# Side-chain swaps in a minibinder against a DUF2007 domain-containing protein

The target is a DUF2007 domain-containing protein from Actinomycetes, and the sequence used may be one domain of it. Its binding site is largely helical, with contributions from a strand and the C-terminal tail.

Target sequence: MDVVSVAVVNSRTEADLIAGLLRSHGLKVGVSADDAGGQEPQLQLQGVHVLVAATDEAVARRILAQP

Starting minibinder, 81 residues: DGEVKVLLAFVEAQGLGSSFVRVIRQILKIALKHIEENPDGLPEDTSRWIDELLSSILEWIADNFPNDYERVYREAKAARN

Modelled complex:
Amino acid sequence: MDVVSVAVVNSRTEADLIAGLLRSHGLKVGVSADDAGGQEPQLQLQGVHVLVAATDEAVARRILAQP
Amino acid sequence: DGEVKVLLAFVEAQGLGSSFVRVIRQILKIALKHIEENPDGLPEDTSRWIDELLSSILEWIADNFPNDYERVYREAKAARN
């Protein structure tokens, strides 16, 4: 399953909050810091990423853009 | 739940200039909606999700608004009753 980053934040606390928001809308969401970067270690150097399935990218970005 | 309303009032008072404050506001509004839709009590999974998010929000406030954290924490916990 291909995943894409829909948010990059400076703290795990902020990433967890974004993930919680997306999960409340029914999305399957990962956070890149869960196991020391997992399969993409260079993502850790760019901050903490909120990841969704590529097929969910548009919905996730729409949710995050809501007021 | 009075705790959610205390936190929402705090977040709305900070304005929407910070993009992450907007995320916090959305989470709190969703939590309040769940509470209002379930006057007889929340499902366990939903209640646990709200509790975890409220704890994370308080941690975020401690990190970003250290001068307000003690007061907001105390007000939120008093409103839980």

The site follows the target helix from Thr13 to His25, and also includes Val9 on the strand, Ile63 and Leu64 on another helix, and Gln66 and Pro67 in the tail. Each mutant is made from, and compared with, the best design so far, called the parent sequence. All structures and binding effects described here come from computational prediction, not from laboratory measurement.

## Trp49Phe

Trp49Phe, in binder helix 3, is predicted to leave the interaction with the target about the same. The tryptophan hydrogen-bonds to the backbone of target Gly20 and rests against Ser24. Phenylalanine cannot form that bond, but it lies against target Gly20, Arg23 and Ser24, which may compensate. Trp49 stays.

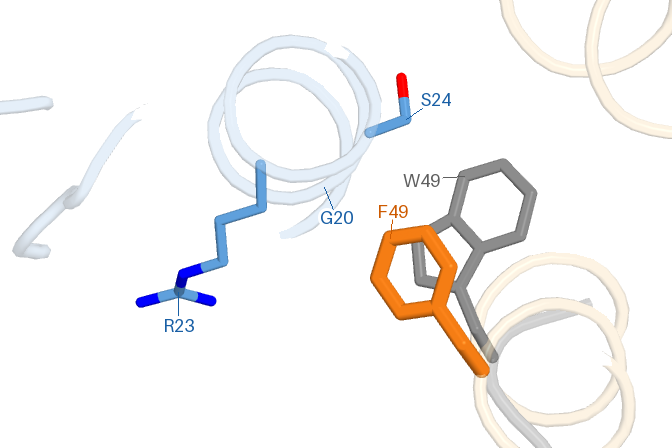
Trp49Phe, with the old side chain in gray, the new one in orange, and target Gly20, Arg23 and Ser24 in blue. These views use one predicted model apiece and draw its polar contacts as dashes; only those that persist from model to model count as bonds in the text.

## Ser56Ile

For Ser56Ile, in helix 3, predicted binding is essentially unchanged relative to the parent sequence. Serine touches target Leu17, and the branched isoleucine reaches Thr13 as well. Binder Glu59 meanwhile loses its hydrogen bond to that threonine, so gain and loss may cancel. The swap is not kept.

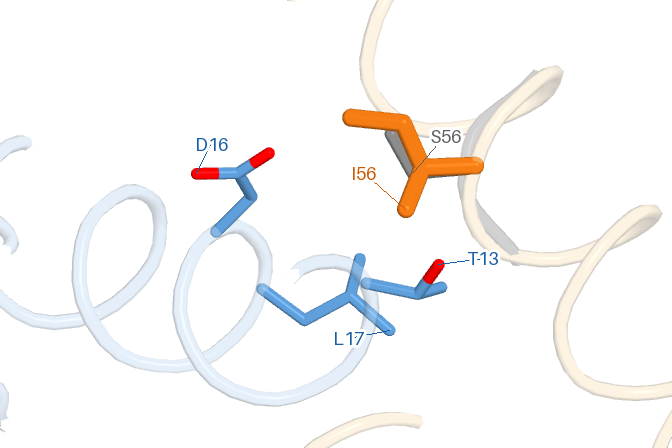
Ser56Ile beside target Thr13, Asp16 and Leu17.

## Arg22Leu

The binder carrying Arg22Leu, in helix 2, is predicted to underperform the parent sequence. The arginine only grazes target Ala65, Gln66 and Pro67. The mutant cannot be placed reliably on the target, so its contacts offer no explanation, and Arg22 is retained.

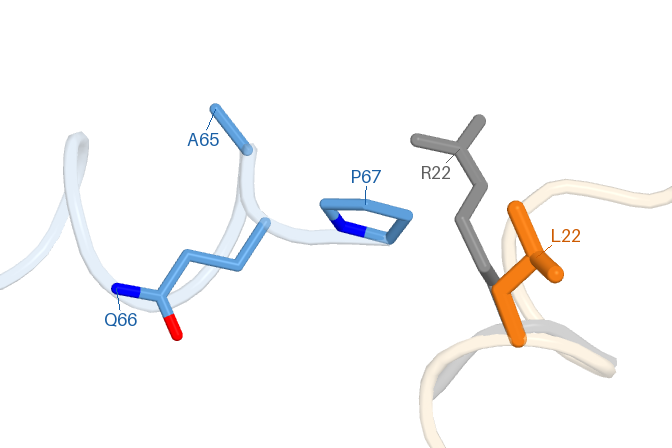
Arg22Leu with target Ala65, Gln66 and Pro67.

## Gln26Met

The modelled complex with Gln26Met, in helix 2, is likely about as tight as with the parent sequence. Methionine preserves the glutamine's packing against target Leu21 and Gln66 but gives up its hydrogen bond to the Gln66 backbone. A new bond from binder Arg22 to the backbone of target Leu64 may make up the difference. Gln26 stays.

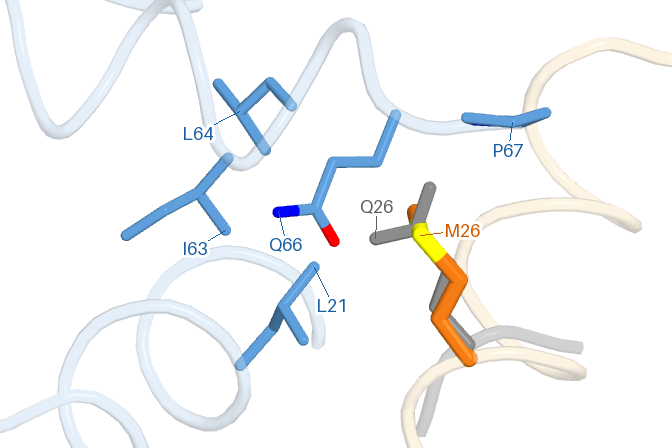
Gln26Met among target Leu21, Ile63, Leu64, Gln66 and Pro67.

## Glu59Tyr

Glu59Tyr, in helix 3, has little effect on the computed strength of the interaction. Glutamate both touches and hydrogen-bonds to target Thr13, whereas tyrosine only touches it. The bond may be worth little, as is common where water competes for polar groups. The swap is not adopted.

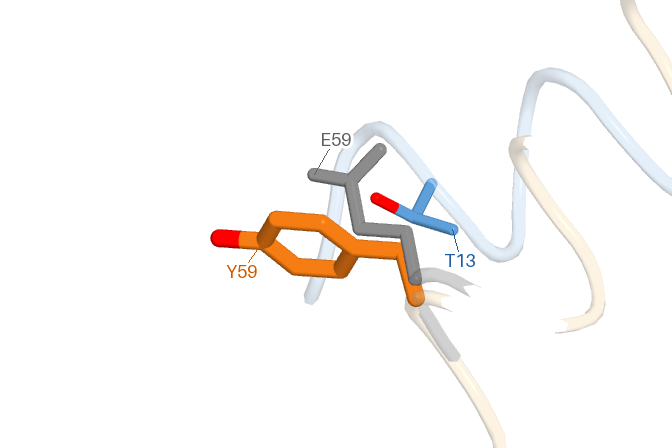
Glu59Tyr next to target Thr13.

## Leu53Gln

For Leu53Gln, in helix 3, predicted binding improves relative to the parent sequence. Leucine sits against target Leu17 and Gly20, while glutamine makes only glancing contact with these and Asp16. A polar amide may be more comfortable near the target's aspartate, but the contacts do not explain the gain. This mutant becomes the parent sequence.

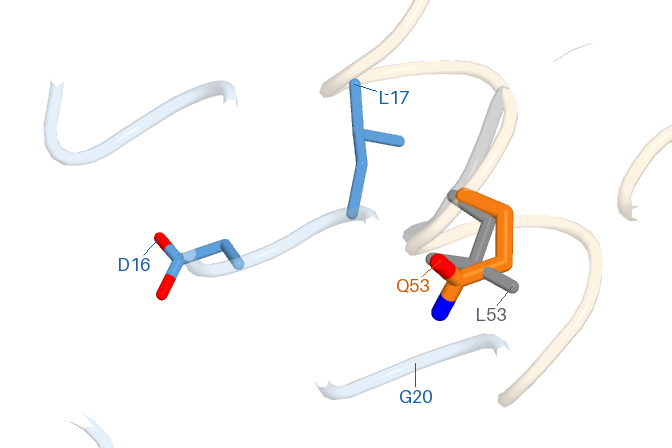
Leu53Gln facing target Asp16, Leu17 and Gly20.

## Phe20Lys

The binder carrying Phe20Lys, in helix 2, is expected to bind less well than the parent sequence. Phenylalanine covers target Glu14, Leu17 and Ile18. Lysine forms a salt bridge with Glu14 but leaves both hydrophobic residues, while binder Val23 gains contact with target Leu21. The charge pair appears to be a poor exchange for nonpolar packing, and the swap is dropped.

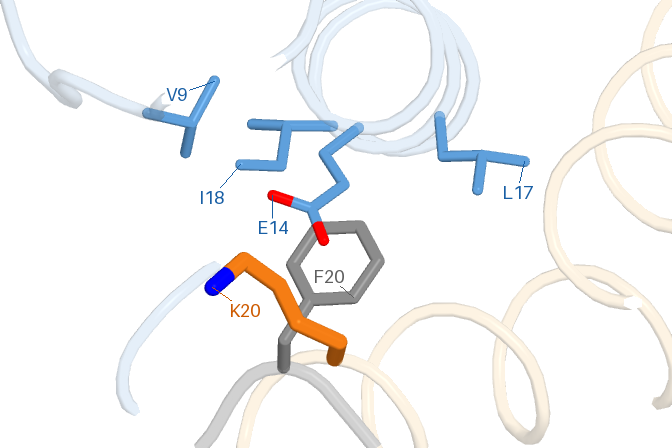
Phe20Lys with target Val9, Glu14, Leu17 and Ile18.

## Ser56Met

With Ser56Met, the modelled complex is likely no tighter or looser than with the parent sequence. Methionine keeps the serine's contact with target Leu17 and extends to Asp16. Binder Gln26 gains a hydrogen bond to the backbone of target Ile63, but binder Ile57 loses touch with target Leu17. These changes may offset each other, and the swap is not carried forward.

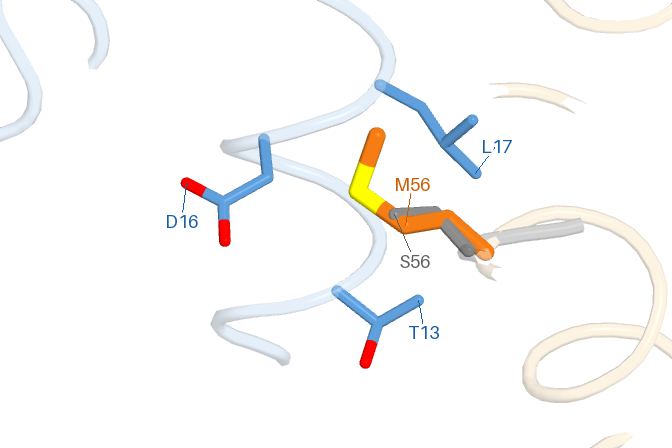
Ser56Met beside target Thr13, Asp16 and Leu17.

## Phe20Tyr

Phe20Tyr is predicted to weaken the interaction greatly. Tyrosine hydrogen-bonds to target Glu14 and lies against it and Val9, but loses the phenylalanine's contacts with Leu17 and Ile18. Binder Arg25 also loses its bond to the backbone of target Pro67, and binder Ile57 its contact with target Leu17. Satisfying the added hydroxyl may draw the ring off the hydrophobic patch. The swap is rejected.

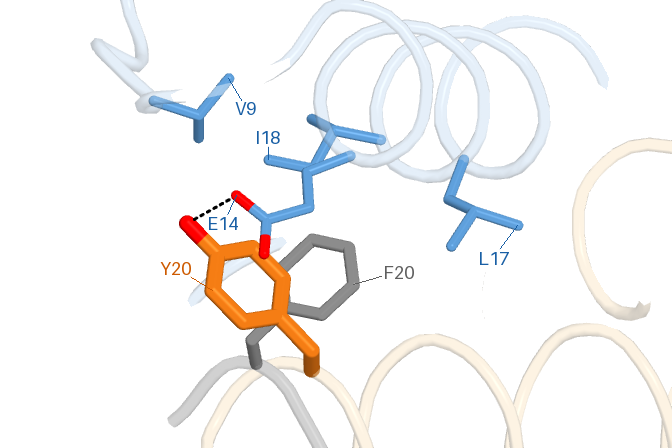
Phe20Tyr with target Val9, Glu14, Leu17 and Ile18.

## Ile27Tyr and Trp49Thr

For Ile27Tyr in helix 2 together with Trp49Thr in helix 3, predicted binding is weaker than for the parent sequence. Ile27 meets target Leu17 and Leu21, whereas the bulkier tyrosine shifts to Gly20, Leu21 and Ser24. The short threonine loses the tryptophan's hold on target Gly20 and Ser24.

Elsewhere, binder Val23 and Ile30 reach target Leu21 and His25, respectively, and binder Gln53 bonds to the backbone of target Leu17. These additions apparently fall short of replacing what is lost. Either swap could be responsible, and neither is kept.

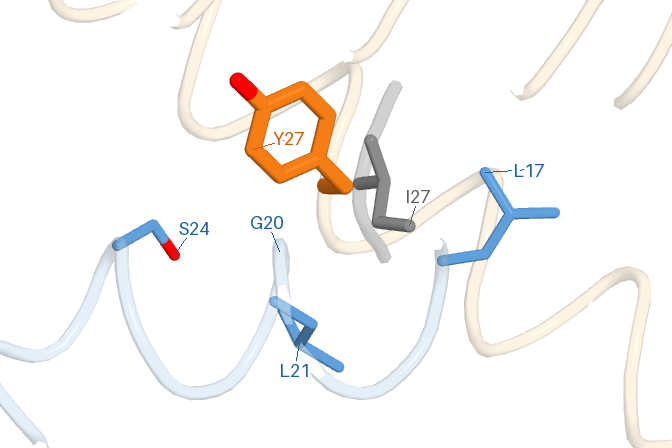
Ile27Tyr among target Leu17, Gly20, Leu21 and Ser24.

## Arg25Met and Trp60Arg

The binder carrying Arg25Met in helix 2 and Trp60Arg in helix 3 underperforms the parent sequence in predicted binding. Arg25 hydrogen-bonds to the backbone of target Pro67, while Trp60 bonds to target Glu14 and rests on it and Leu17. Neither replacement holds a consistent contact, and the binder sits differently on the target. Losing anchors at both ends of the site may cause the shift, although the two effects cannot be separated. Both swaps are dropped.

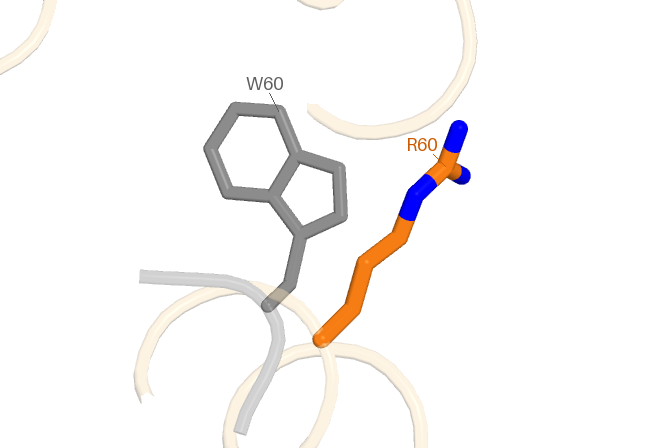
Trp60Arg, with the old binder laid onto the new pose and no target residue close enough to draw.

## Arg22Pro

The modelled complex with Arg22Pro is likely looser than with the parent sequence. In the current parent, Arg22 hydrogen-bonds to the backbone of target Gln66, whereas proline makes no lasting contact. Proline may also strain helix 2, but leucine fares worse than arginine too, which suggests that the long, charged side chain itself is useful near the target's tail. Arg22 stays.

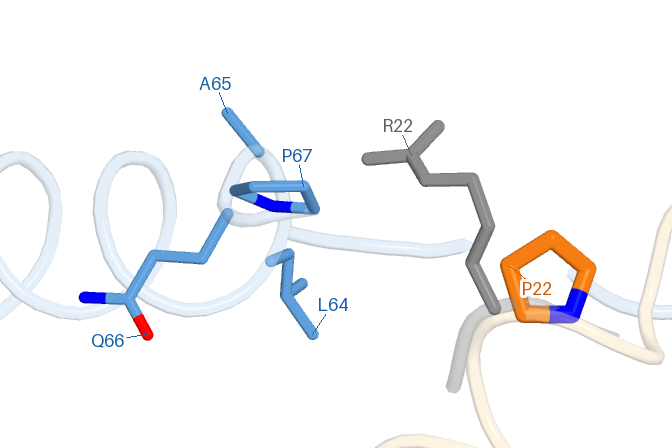
Arg22Pro near target Leu64, Ala65, Gln66 and Pro67.

## Val23Leu and Gln53His

Val23Leu in helix 2, combined with Gln53His in helix 3, is predicted to weaken the interaction sharply. In the parent sequence, Val23 sits against target Ile18, and Gln53 skims target Asp16, Leu17 and Gly20. Bulkier side chains might crowd the target helix, but the mutant has no dependable modelled placement from which to judge this or to blame either swap. Neither is retained.

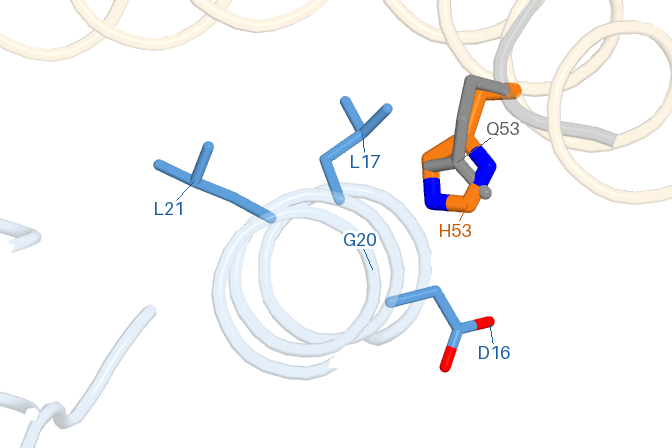
Gln53His with target Asp16, Leu17, Gly20 and Leu21.

## Gln26Ile

For Gln26Ile, computed binding is about level with the parent sequence. Isoleucine still contacts target Leu21 and Gln66 but cannot make the glutamine's bonds to the backbone of Gln66 and Pro67. Binder Val23 also leaves target Ile18, and binder Arg25 loses its bond to target Pro67. As with methionine, packing at position 26 seems sufficient without the hydrogen bonds. The parent sequence is unchanged.

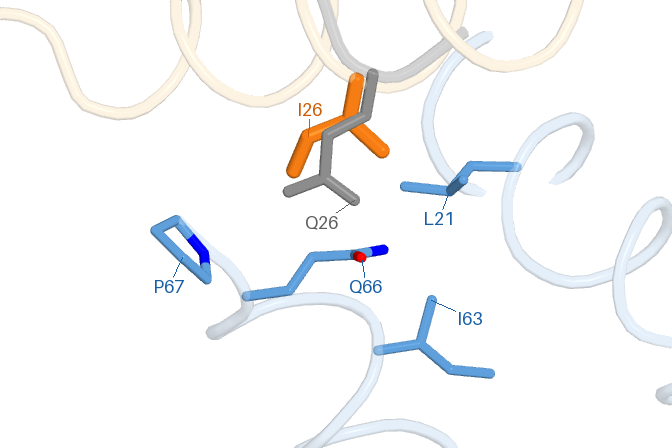
Gln26Ile among target Leu21, Ile63, Gln66 and Pro67.

## Phe20Met and Ser56Leu

The binder carrying Phe20Met and Ser56Leu is predicted to outperform the parent sequence by a wide margin. Methionine covers the same target residues as phenylalanine, namely Glu14, Leu17 and Ile18, and its flexible chain may fit them more closely. Leucine keeps the serine's contact with target Leu17 and adds Asp16. Binder Val23 gains target Leu21 and binder Gln26 bonds to the backbone of target Ile63, while binder Ile57 leaves target Leu17.

Ser56Met makes similar contacts without a benefit, but neither of the present swaps is tested alone, so the credit belongs to the pair. Both enter the parent sequence.

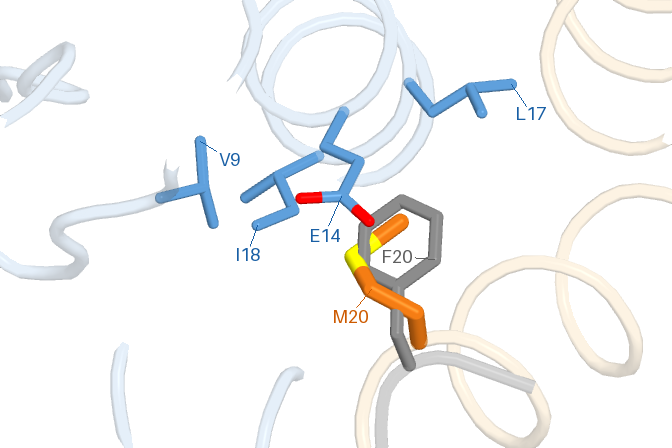
Phe20Met with target Val9, Glu14, Leu17 and Ile18.

## Ile30Leu and Trp49Tyr

With Ile30Leu in helix 2 and Trp49Tyr in helix 3, the modelled complex is likely looser than with the parent sequence. Ile30 lightly brushes target Leu21, Ser24 and His25, and leucine brushes only Ser24. Tyrosine reproduces the tryptophan's bond to the backbone of target Gly20 and its packing against Gly20 and Ser24. These local changes explain little, and the cost may lie elsewhere, as binder Arg22 and Val23 lose contact with target Pro67 and Leu21, respectively. Neither swap is kept.

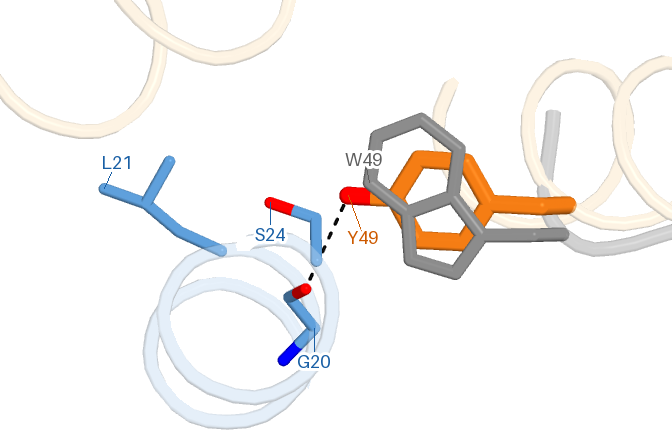
Trp49Tyr beside target Gly20, Leu21 and Ser24.

## Ser19Phe

Ser19Phe, in helix 2, is predicted to strengthen the interaction. Serine has no stable contact with the target, whereas the phenyl ring lies against target Ile18 and Leu64. It probably buries additional nonpolar surface across the two target helices, extending the patch that binder Met20 and Val23 already cover. The swap is carried forward.

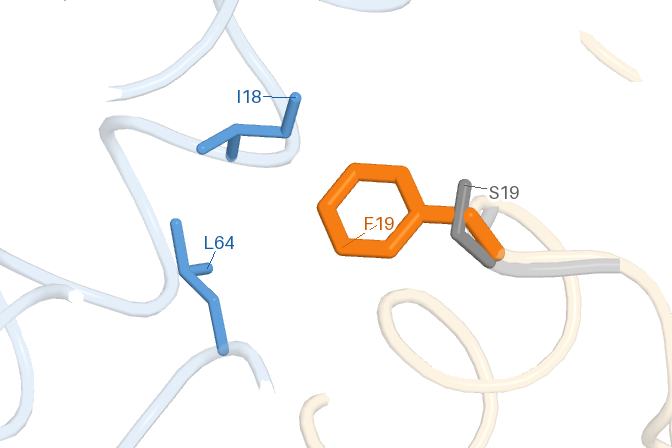
Ser19Phe with target Ile18 and Leu64.

## Phe19Trp and Leu56Asn

For Phe19Trp together with Leu56Asn, predicted binding is far weaker than for the parent sequence. Tryptophan retains the contacts with target Ile18 and Leu64 and also reaches Ala7. Asparagine keeps target Leu17 but loses Asp16. The larger ring may fit poorly, or the polar amide may be a worse partner for target Leu17, and this mutant does not distinguish the two. Both swaps are rejected.

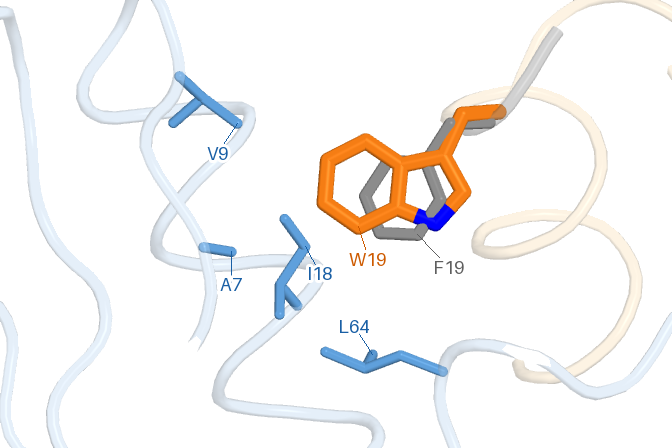
Phe19Trp among target Ala7, Val9, Ile18 and Leu64.

## Val21Leu

The binder carrying Val21Leu, in helix 2, roughly matches the parent sequence in predicted binding. Neither side chain engages the target consistently, so this conservative swap probably has little bearing on the interface. Val21 stays.

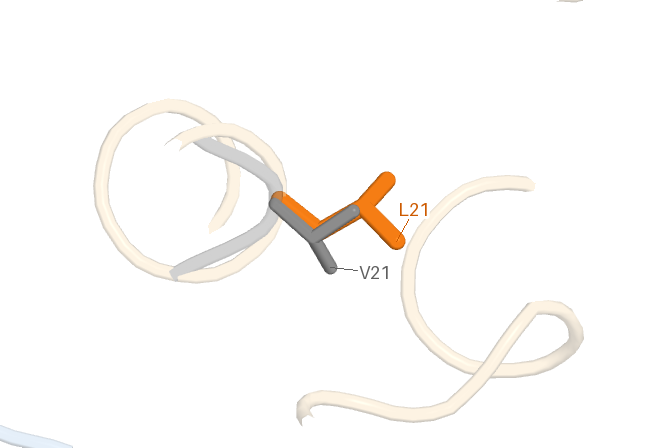
Val21Leu, with no target residue close enough to draw.

## The final design and what the predictions favor

The best design carries Ser19Phe, Phe20Met, Leu53Gln and Ser56Leu, and is predicted to bind far better than the starting sequence. Its interface is modelled with confidence.

Final sequence: DGEVKVLLAFVEAQGLGSFMVRVIRQILKIALKHIEENPDGLPEDTSRWIDEQLSLILEWIADNFPNDYERVYREAKAARN

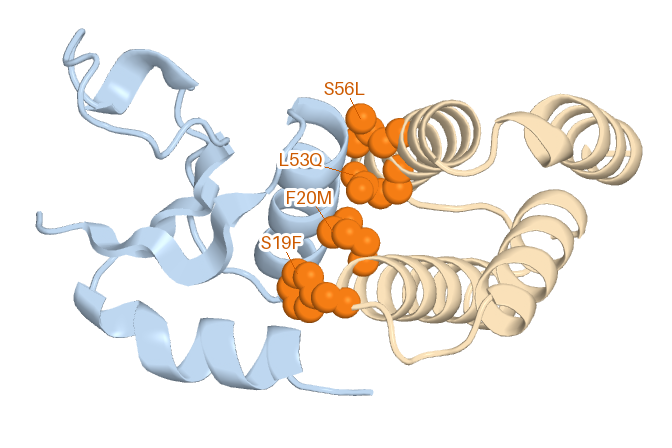
The final complex, with the target in pale blue, the binder in pale orange, and side chains that differ from the start as orange spheres.

The predictions favor nonpolar cover for target Leu17, Ile18, Leu21 and Leu64. Binder helix 2 supplies it through an aromatic ring at Phe19, a flexible hydrophobic chain at Met20, and the aliphatic Val23, Ile24 and Ile27. Helix 3 adds Leu56, favored in combination with Met20, while nearby position 53 does better with a polar glutamine than with leucine.

Around this core, binder Trp49 and Trp60 combine broad packing with hydrogen bonds to the target's Gly20 backbone and Glu14, respectively, and binder Arg22 and Arg25 meet the target's tail. Binder position 26 tolerates methionine or isoleucine, 49 tolerates phenylalanine and 59 tolerates tyrosine, so individual hydrogen bonds there appear dispensable.

The predictions argue against lysine or tyrosine at binder position 20, where they trade hydrophobic packing for a polar bond to target Glu14, and against leucine or proline in place of Arg22. With less certainty, because the evidence comes from paired swaps, they also disfavor enlarging binder Phe19, Val23 or Ile27, putting asparagine at 56 or histidine at 53, and replacing either interface tryptophan with a polar, non-aromatic residue.